# A minibinder against ribosome-binding factor A

The target was ribosome-binding factor A from the FCB group of bacteria, a protein that helps the small ribosomal subunit mature. The site combined a largely hydrophobic stretch of strand with neighbouring helices and polar loops. Every structure and outcome here was computed, and none rests on a binding measurement.

Target sequence: MTEHDLPKVKDVIEQTLRERCGDVFELIAVRPDFDQYGDEILVIKAIFNEDRLGAQRTSGLIRHLRPKLAEVGTEAFPIISFIAKSELRDRDLEAFRSY

Starting binder, 80 residues: GISLEEAYKILIYLGKLQGLEEEVIPIAQEVIKILKEKGVKEVSLDKVALLYSFIEQIVESKNKEAAMKPLKEYIDIRFN

Computed backbone of the complex, before any changes:
């Protein structure tokens, strides 16, 4: 994935997450990476500011996200960590803001 | 909170609603085993819902090991 593509990829991820889960995220950090076999992944940290993020809000996310990512030019597999802001140390949150 | 047995049944039920029951079962069993090993007795429904979201992305992944890592990190953070 090229650095030209990353803004489009991040926009797709943010739009999809907010459309399906609502406006509950303080930060959505996206970083391209590779897994242990050299296959491209997208590391996504979705920091939510509510205590409740139910299954019906997050259900089907990967199935909806992958075709949209393909449309903007990446087959990288999205791996999403849903993290409550209240569970993060300030250092961790600051690190995710610099993605 | 609900017992781990009840949490397991809910995870399977959510998989069944999406036609993923058979793929969810082994992953949900591993999750319950991990929680038992950590001494967890009860889980809130909100945490069960997030556990299911992690399980779903493992089901969808070609690389189960890579997709399992966020789930294990979540358990370490939220059940410590």
């Amino acid at each position: 994935m090229t650095e030209h593509d990353l803004p489009k990829v991040k926009d797709v991820i943010e739009q999809t997450l907010r459309e399906r889960c609502g406006d509950v995220f303080e930060l959505i950090a996206v970083r391209p990476d590779f897994d242990q076999y050299g296959d491209e992944i997208l590391v996504i940290k979705a920091i939510f500011n509510e205590d409740r993020l139910g299954a019906q809000r997050t259900s089907g996310l990967i199935r909806h996200l992958r075709p949209k990512l393909a449309e903007v030019g990446t087959e990288a597999f999205p791996i999403i960590s849903f993290i409550a802001k209240s569970e993060l140390r300030d250092r961790d949150l600051e690190a995710f803001r610099s993605y | 909170g609900i017992s781990l047995e009840e949490a397991y049944k809910i995870l399977i039920y959510l998989g069944k609603l999406q036609g993923l029951e058979e793929e969810v079962i082994p992953i949900a069993q591993e999750v319950i085993k991990i929680l038992k090993e950590k001494g967890v007795k009860e889980v809130s429904l909100d945490k069960v819902a997030l556990l299911y979201s992690f399980i779903e992305q493992i089901v969808e992944s070609k690389n189960k090991e890579a997709a399992m890592k966020p789930l294990k990190e979540y358990i370490d953070i939220r059940f410590n």

The binder met the site mainly through helix 3, helix 4 and the loop between them. Each round made one mutation in the incumbent, the best design up to that point, and was judged against it.

## Helix 4 along the target's surface

In round 1, A67→W was predicted to hinder binding. The binder's alanine, in helix 4, had only grazed target I79, and with tryptophan the complex could not be modelled reliably. The large indole ring may not have fitted the available space.

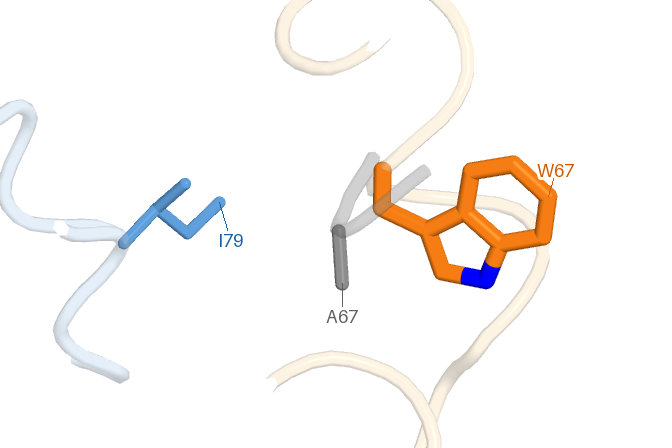
Binder A67→W near target I79, with the old side chain gray, the new one orange and target residues blue. These views use one predicted model apiece and draw its polar contacts as dashes; the text counts only contacts that most of the models share.

Round 2 tried I77→L, and the prediction was no real difference. The binder's isoleucine had rested against target E87, whereas leucine only brushed E87 and I83. That contact apparently contributed little, and the isoleucine stayed.

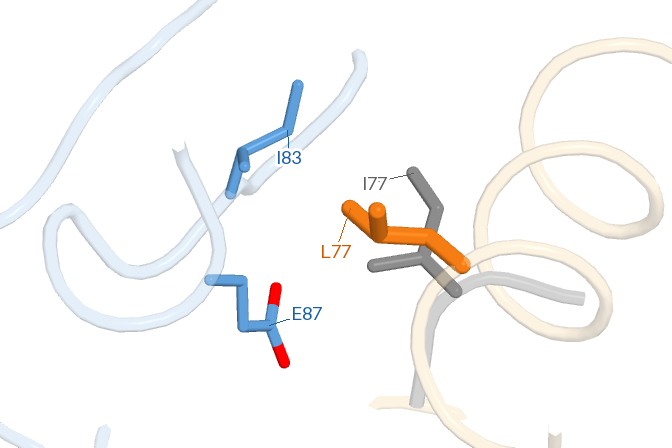
Binder I77→L with target I83 and E87.

E73→Q, in round 3, left predicted affinity about the same. The binder's glutamate had formed a salt bridge with target K45, while the uncharged glutamine made only glancing contact with K45 and S81. The charge pair seemed dispensable, but the mutation offered no gain and was dropped.

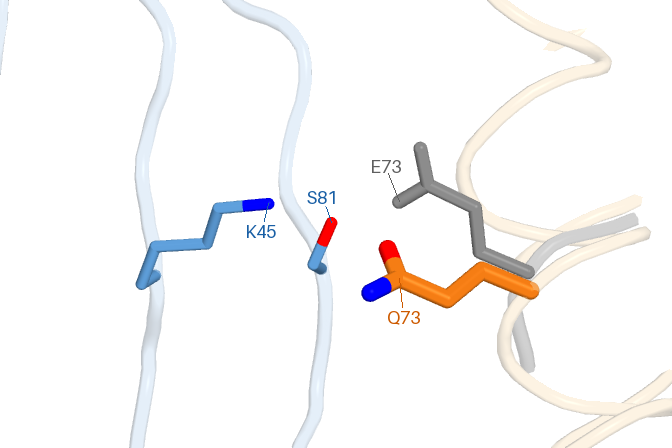
Binder E73→Q with target K45 and S81.

## Helices 3 and 4 around the central strand

Round 4 evaluated E60→L, and the computed effect was neutral. In binder helix 3, the glutamate had lain against target I62 and R63 and formed a salt bridge with the arginine. Leucine kept only the I62 contact, while binder Q18 gained a backbone hydrogen bond with R63. Such gains may have offset the lost bridge, and the incumbent stood.

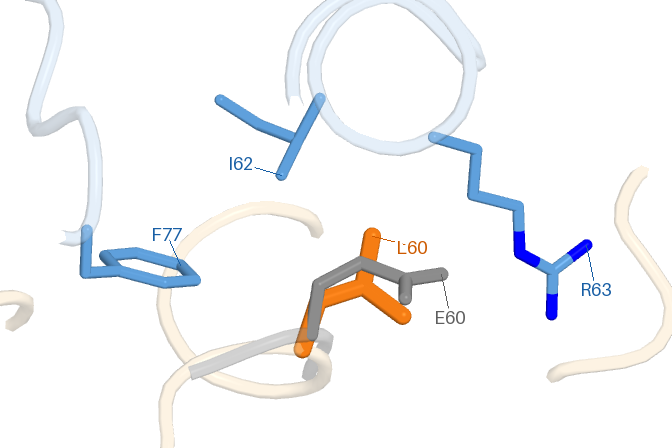
Binder E60→L with target I62, R63 and F77.

Carrying A67→V in round 5, the modelled complex appeared far more stable than the incumbent. Valine sat firmly against target I79, which alanine had hardly reached. Nearby contacts shifted too: binder L14 met target A55, and binder S53 traded its hydrogen bond to T58 for contact with F82. Given the tryptophan result, a modest hydrophobic side chain probably matched the gap best. This design became the incumbent.

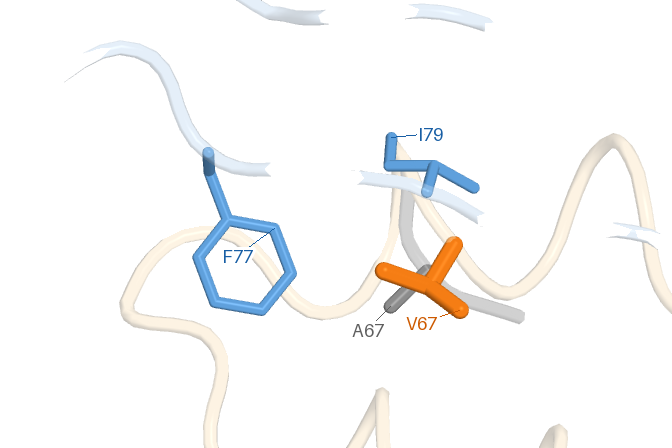
Binder A67→V with target F77 and I79.

With F54→L in round 6, the binder was expected to bind much less readily. Its phenylalanine in helix 3 had lain against target S81, but leucine only skimmed I80 and S81. The broad, flat ring likely covered the strand in a way that a smaller, branched side chain could not.

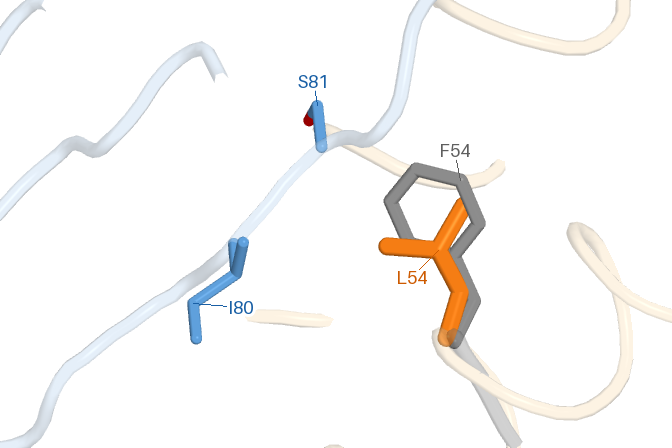
Binder F54→L with target I80 and S81.

In round 7, Q57→N was predicted to hinder binding severely. The binder's glutamine had nestled against target I62 and I80 and hydrogen-bonded to the I80 backbone. Asparagine gave no trustworthy model of the complex. It carries the same amide on a chain one carbon shorter, so it may have fallen short of the strand.

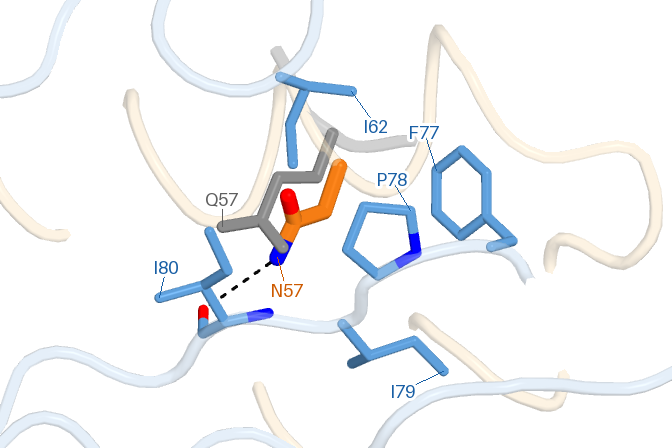
Binder Q57→N with target I62 and the stretch from F77 to I80.

Round 8 tried E60→Y, and the prediction came out better. In the incumbent, the binder's glutamate had contacted target I62, R63 and F77 and held its salt bridge to R63. Tyrosine lay against I62 and F77 and hydrogen-bonded to R63. Its ring plausibly suited the hydrophobic pair while still offering the arginine a polar partner, a combination leucine had lacked. Y60 joined V67 in the new incumbent.

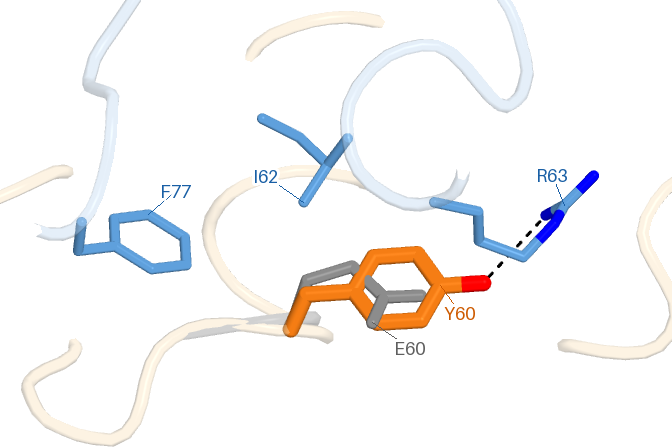
Binder E60→Y with target I62, R63 and F77.

## The connecting loop and its flanking helices

K62→Y, in round 9, lowered predicted affinity. The lysine in the binder's loop had formed a salt bridge with target D39. Tyrosine still touched D39, reached F77 and hydrogen-bonded to D35, but these contacts apparently could not replace a positive charge beside an acidic patch. A separate bridge from binder K47 to target E87 also disappeared.

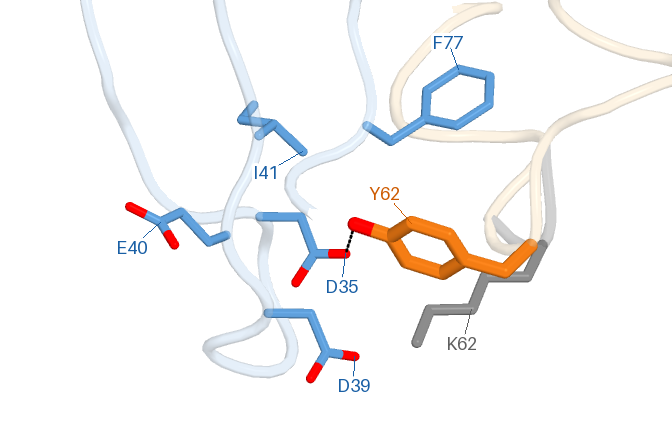
Binder K62→Y with target D35, D39, E40, I41 and F77.

Round 10 evaluated V67→G, and the computed effect was strongly unfavorable. The binder's valine had sat against target I79, and with glycine no dependable binding mode emerged. Glycine removes the side chain and tends to loosen helices, and either effect could have been responsible.

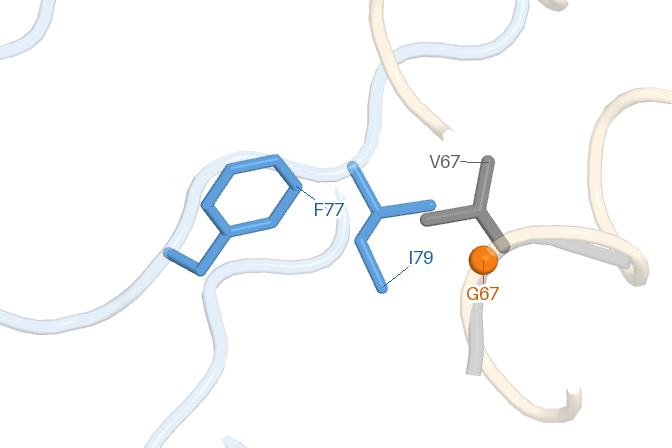
Binder V67→G with target F77 and I79.

Carrying E56→V in round 11, the modelled complex appeared far less stable than the incumbent. The glutamate in binder helix 3 had touched target S59 and hydrogen-bonded to the backbone of G60. Valine kept the S59 contact but could not make that bond, the likeliest cause of the drop. Binder Y60 also lost contact with target F77.

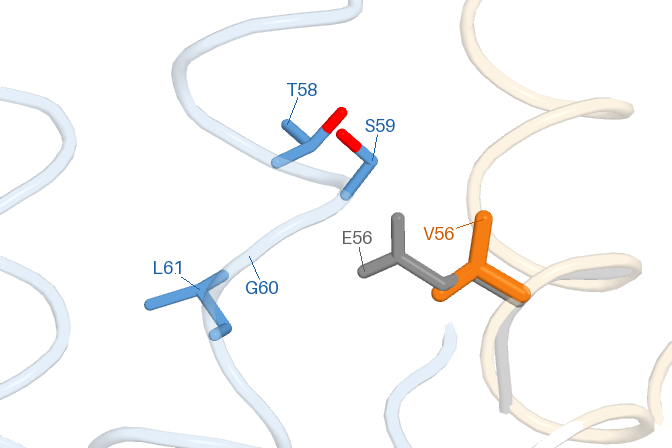
Binder E56→V with target T58, S59, G60 and L61.

With K62→G in round 12, the binder was expected to bind less readily. Glycine gave up the salt bridge to target D39 and made no lasting contact of its own. Binder Y60 and N63 also came away from target F77 and Y37, respectively, although new polar contacts formed along helix 4. Both replacements for this lysine had removed its charge, which suggested that the charge mattered.

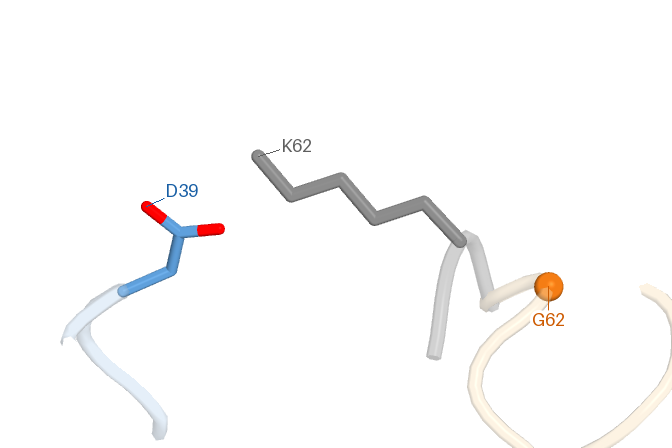
Binder K62→G with target D39.

## Along helix 3 and out to the edge of the site

In round 13, S53→V was predicted to be binding-neutral. The binder's serine had touched target F82, and valine touched both F82 and T58, while neighbouring binder E56 lost its contact with target S59. The added hydrophobic surface brought no evident net benefit, so serine remained.

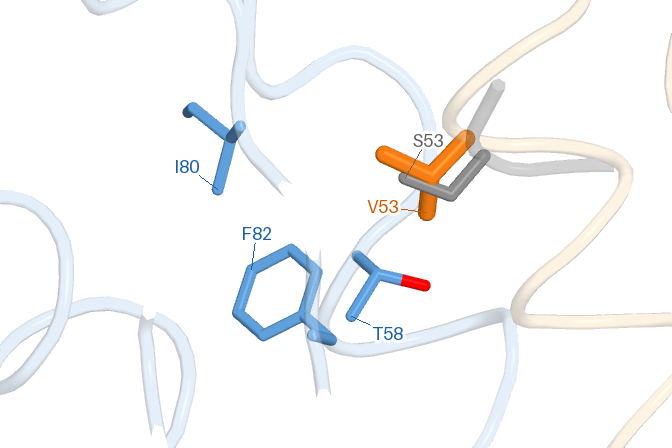
Binder S53→V with target T58, I80 and F82.

Round 14 tried E56→L, and the prediction came out far worse. Where the binder's glutamate had met target S59 and the G60 backbone, leucine left the binder without a credible placement. Leucine favors helices more than valine does, so their shared inability to hydrogen-bond to the target loop seemed the better explanation for both results.

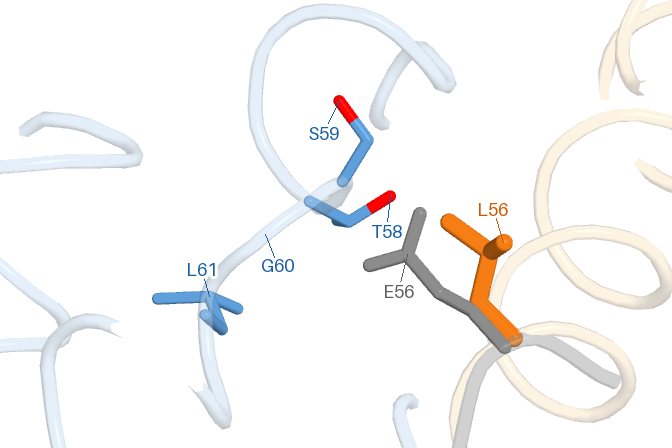
Binder E56→L with target T58, S59, G60 and L61.

R78→D, in round 15, left predicted affinity essentially unchanged. The arginine near the end of binder helix 4 had formed a salt bridge with target E87. Aspartate still touched E87, putting two negative charges close together. The contacts did not explain the lack of a penalty, though solvent may have screened the charges at this edge. Arginine was retained.

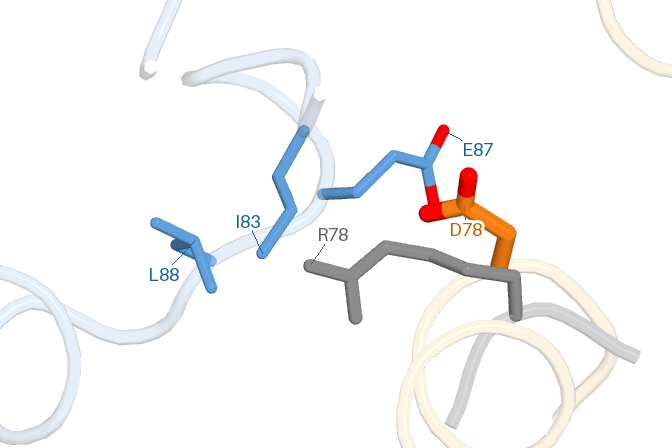
Binder R78→D with target I83, E87 and L88.

Round 16 evaluated S61→A, and the computed effect was favorable. Both side chains, in the binder's loop, lay against target F77, and the only contact change was the loss of the bridge from binder K47 to target E87. The contacts therefore did not account for the gain, although a methyl group may suit an aromatic neighbour better than a hydroxyl does. This design became the incumbent.

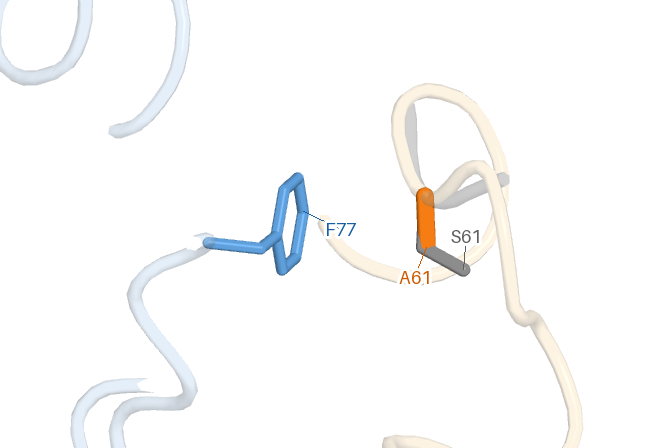
Binder S61→A with target F77.

Carrying Q57→W in round 17, the modelled complex appeared far less stable than the incumbent. The binder's glutamine had fitted against target I62 and I80 and bonded to the I80 backbone, whereas tryptophan yielded no reliable arrangement. Together with the asparagine result, this suggested a need for both glutamine's reach and its slim amide.

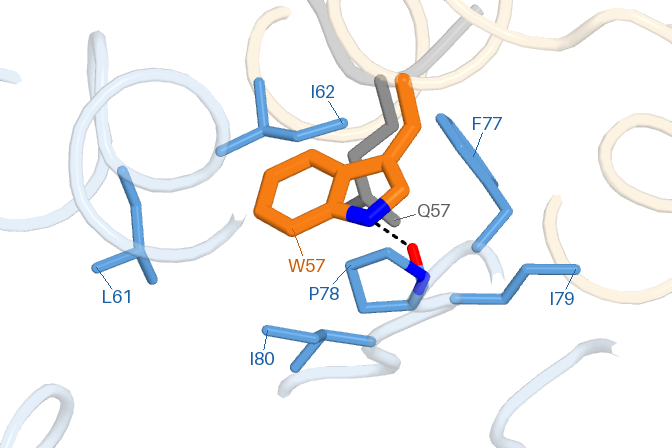
Binder Q57→W with target L61, I62 and the stretch from F77 to I80.

## The complete interface

The best design carried E60→Y, S61→A and A67→V. It was predicted to bind far better than the starting binder, and its interface was modelled with confidence.

Final binder: GISLEEAYKILIYLGKLQGLEEEVIPIAQEVIKILKEKGVKEVSLDKVALLYSFIEQIVYAKNKEAVMKPLKEYIDIRFN

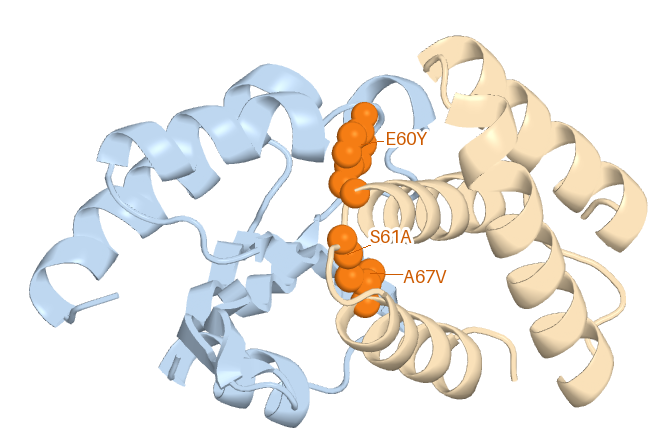
The final complex, with the target pale blue, the binder pale orange and the side chains that differ from the start shown as orange spheres.

## What the target asks of a binder

The predictions favored well-fitted cover over the target's hydrophobic I62, F77 and I79. On the binder, that meant tyrosine at 60, alanine at 61 and valine at 67, with phenylalanine at 54 against target S81. Tyrosine's hydrogen bond to R63 was absent from the final model, so its ring contacts may have been the more durable contribution.

They also favored keeping three polar binder residues: Q57 for the target's I80 backbone, E56 for the G60 backbone and a positive K62 for D39. The tested mutations at binder positions 53, 73, 77 and 78 made little predicted difference, so a salt bridge alone did not mark a position as important.

The changes to avoid, by these predictions, were tryptophan or glycine at 67, shortening or enlarging Q57, hydrophobic replacements for E56, shrinking F54 to leucine and removing the charge at 62.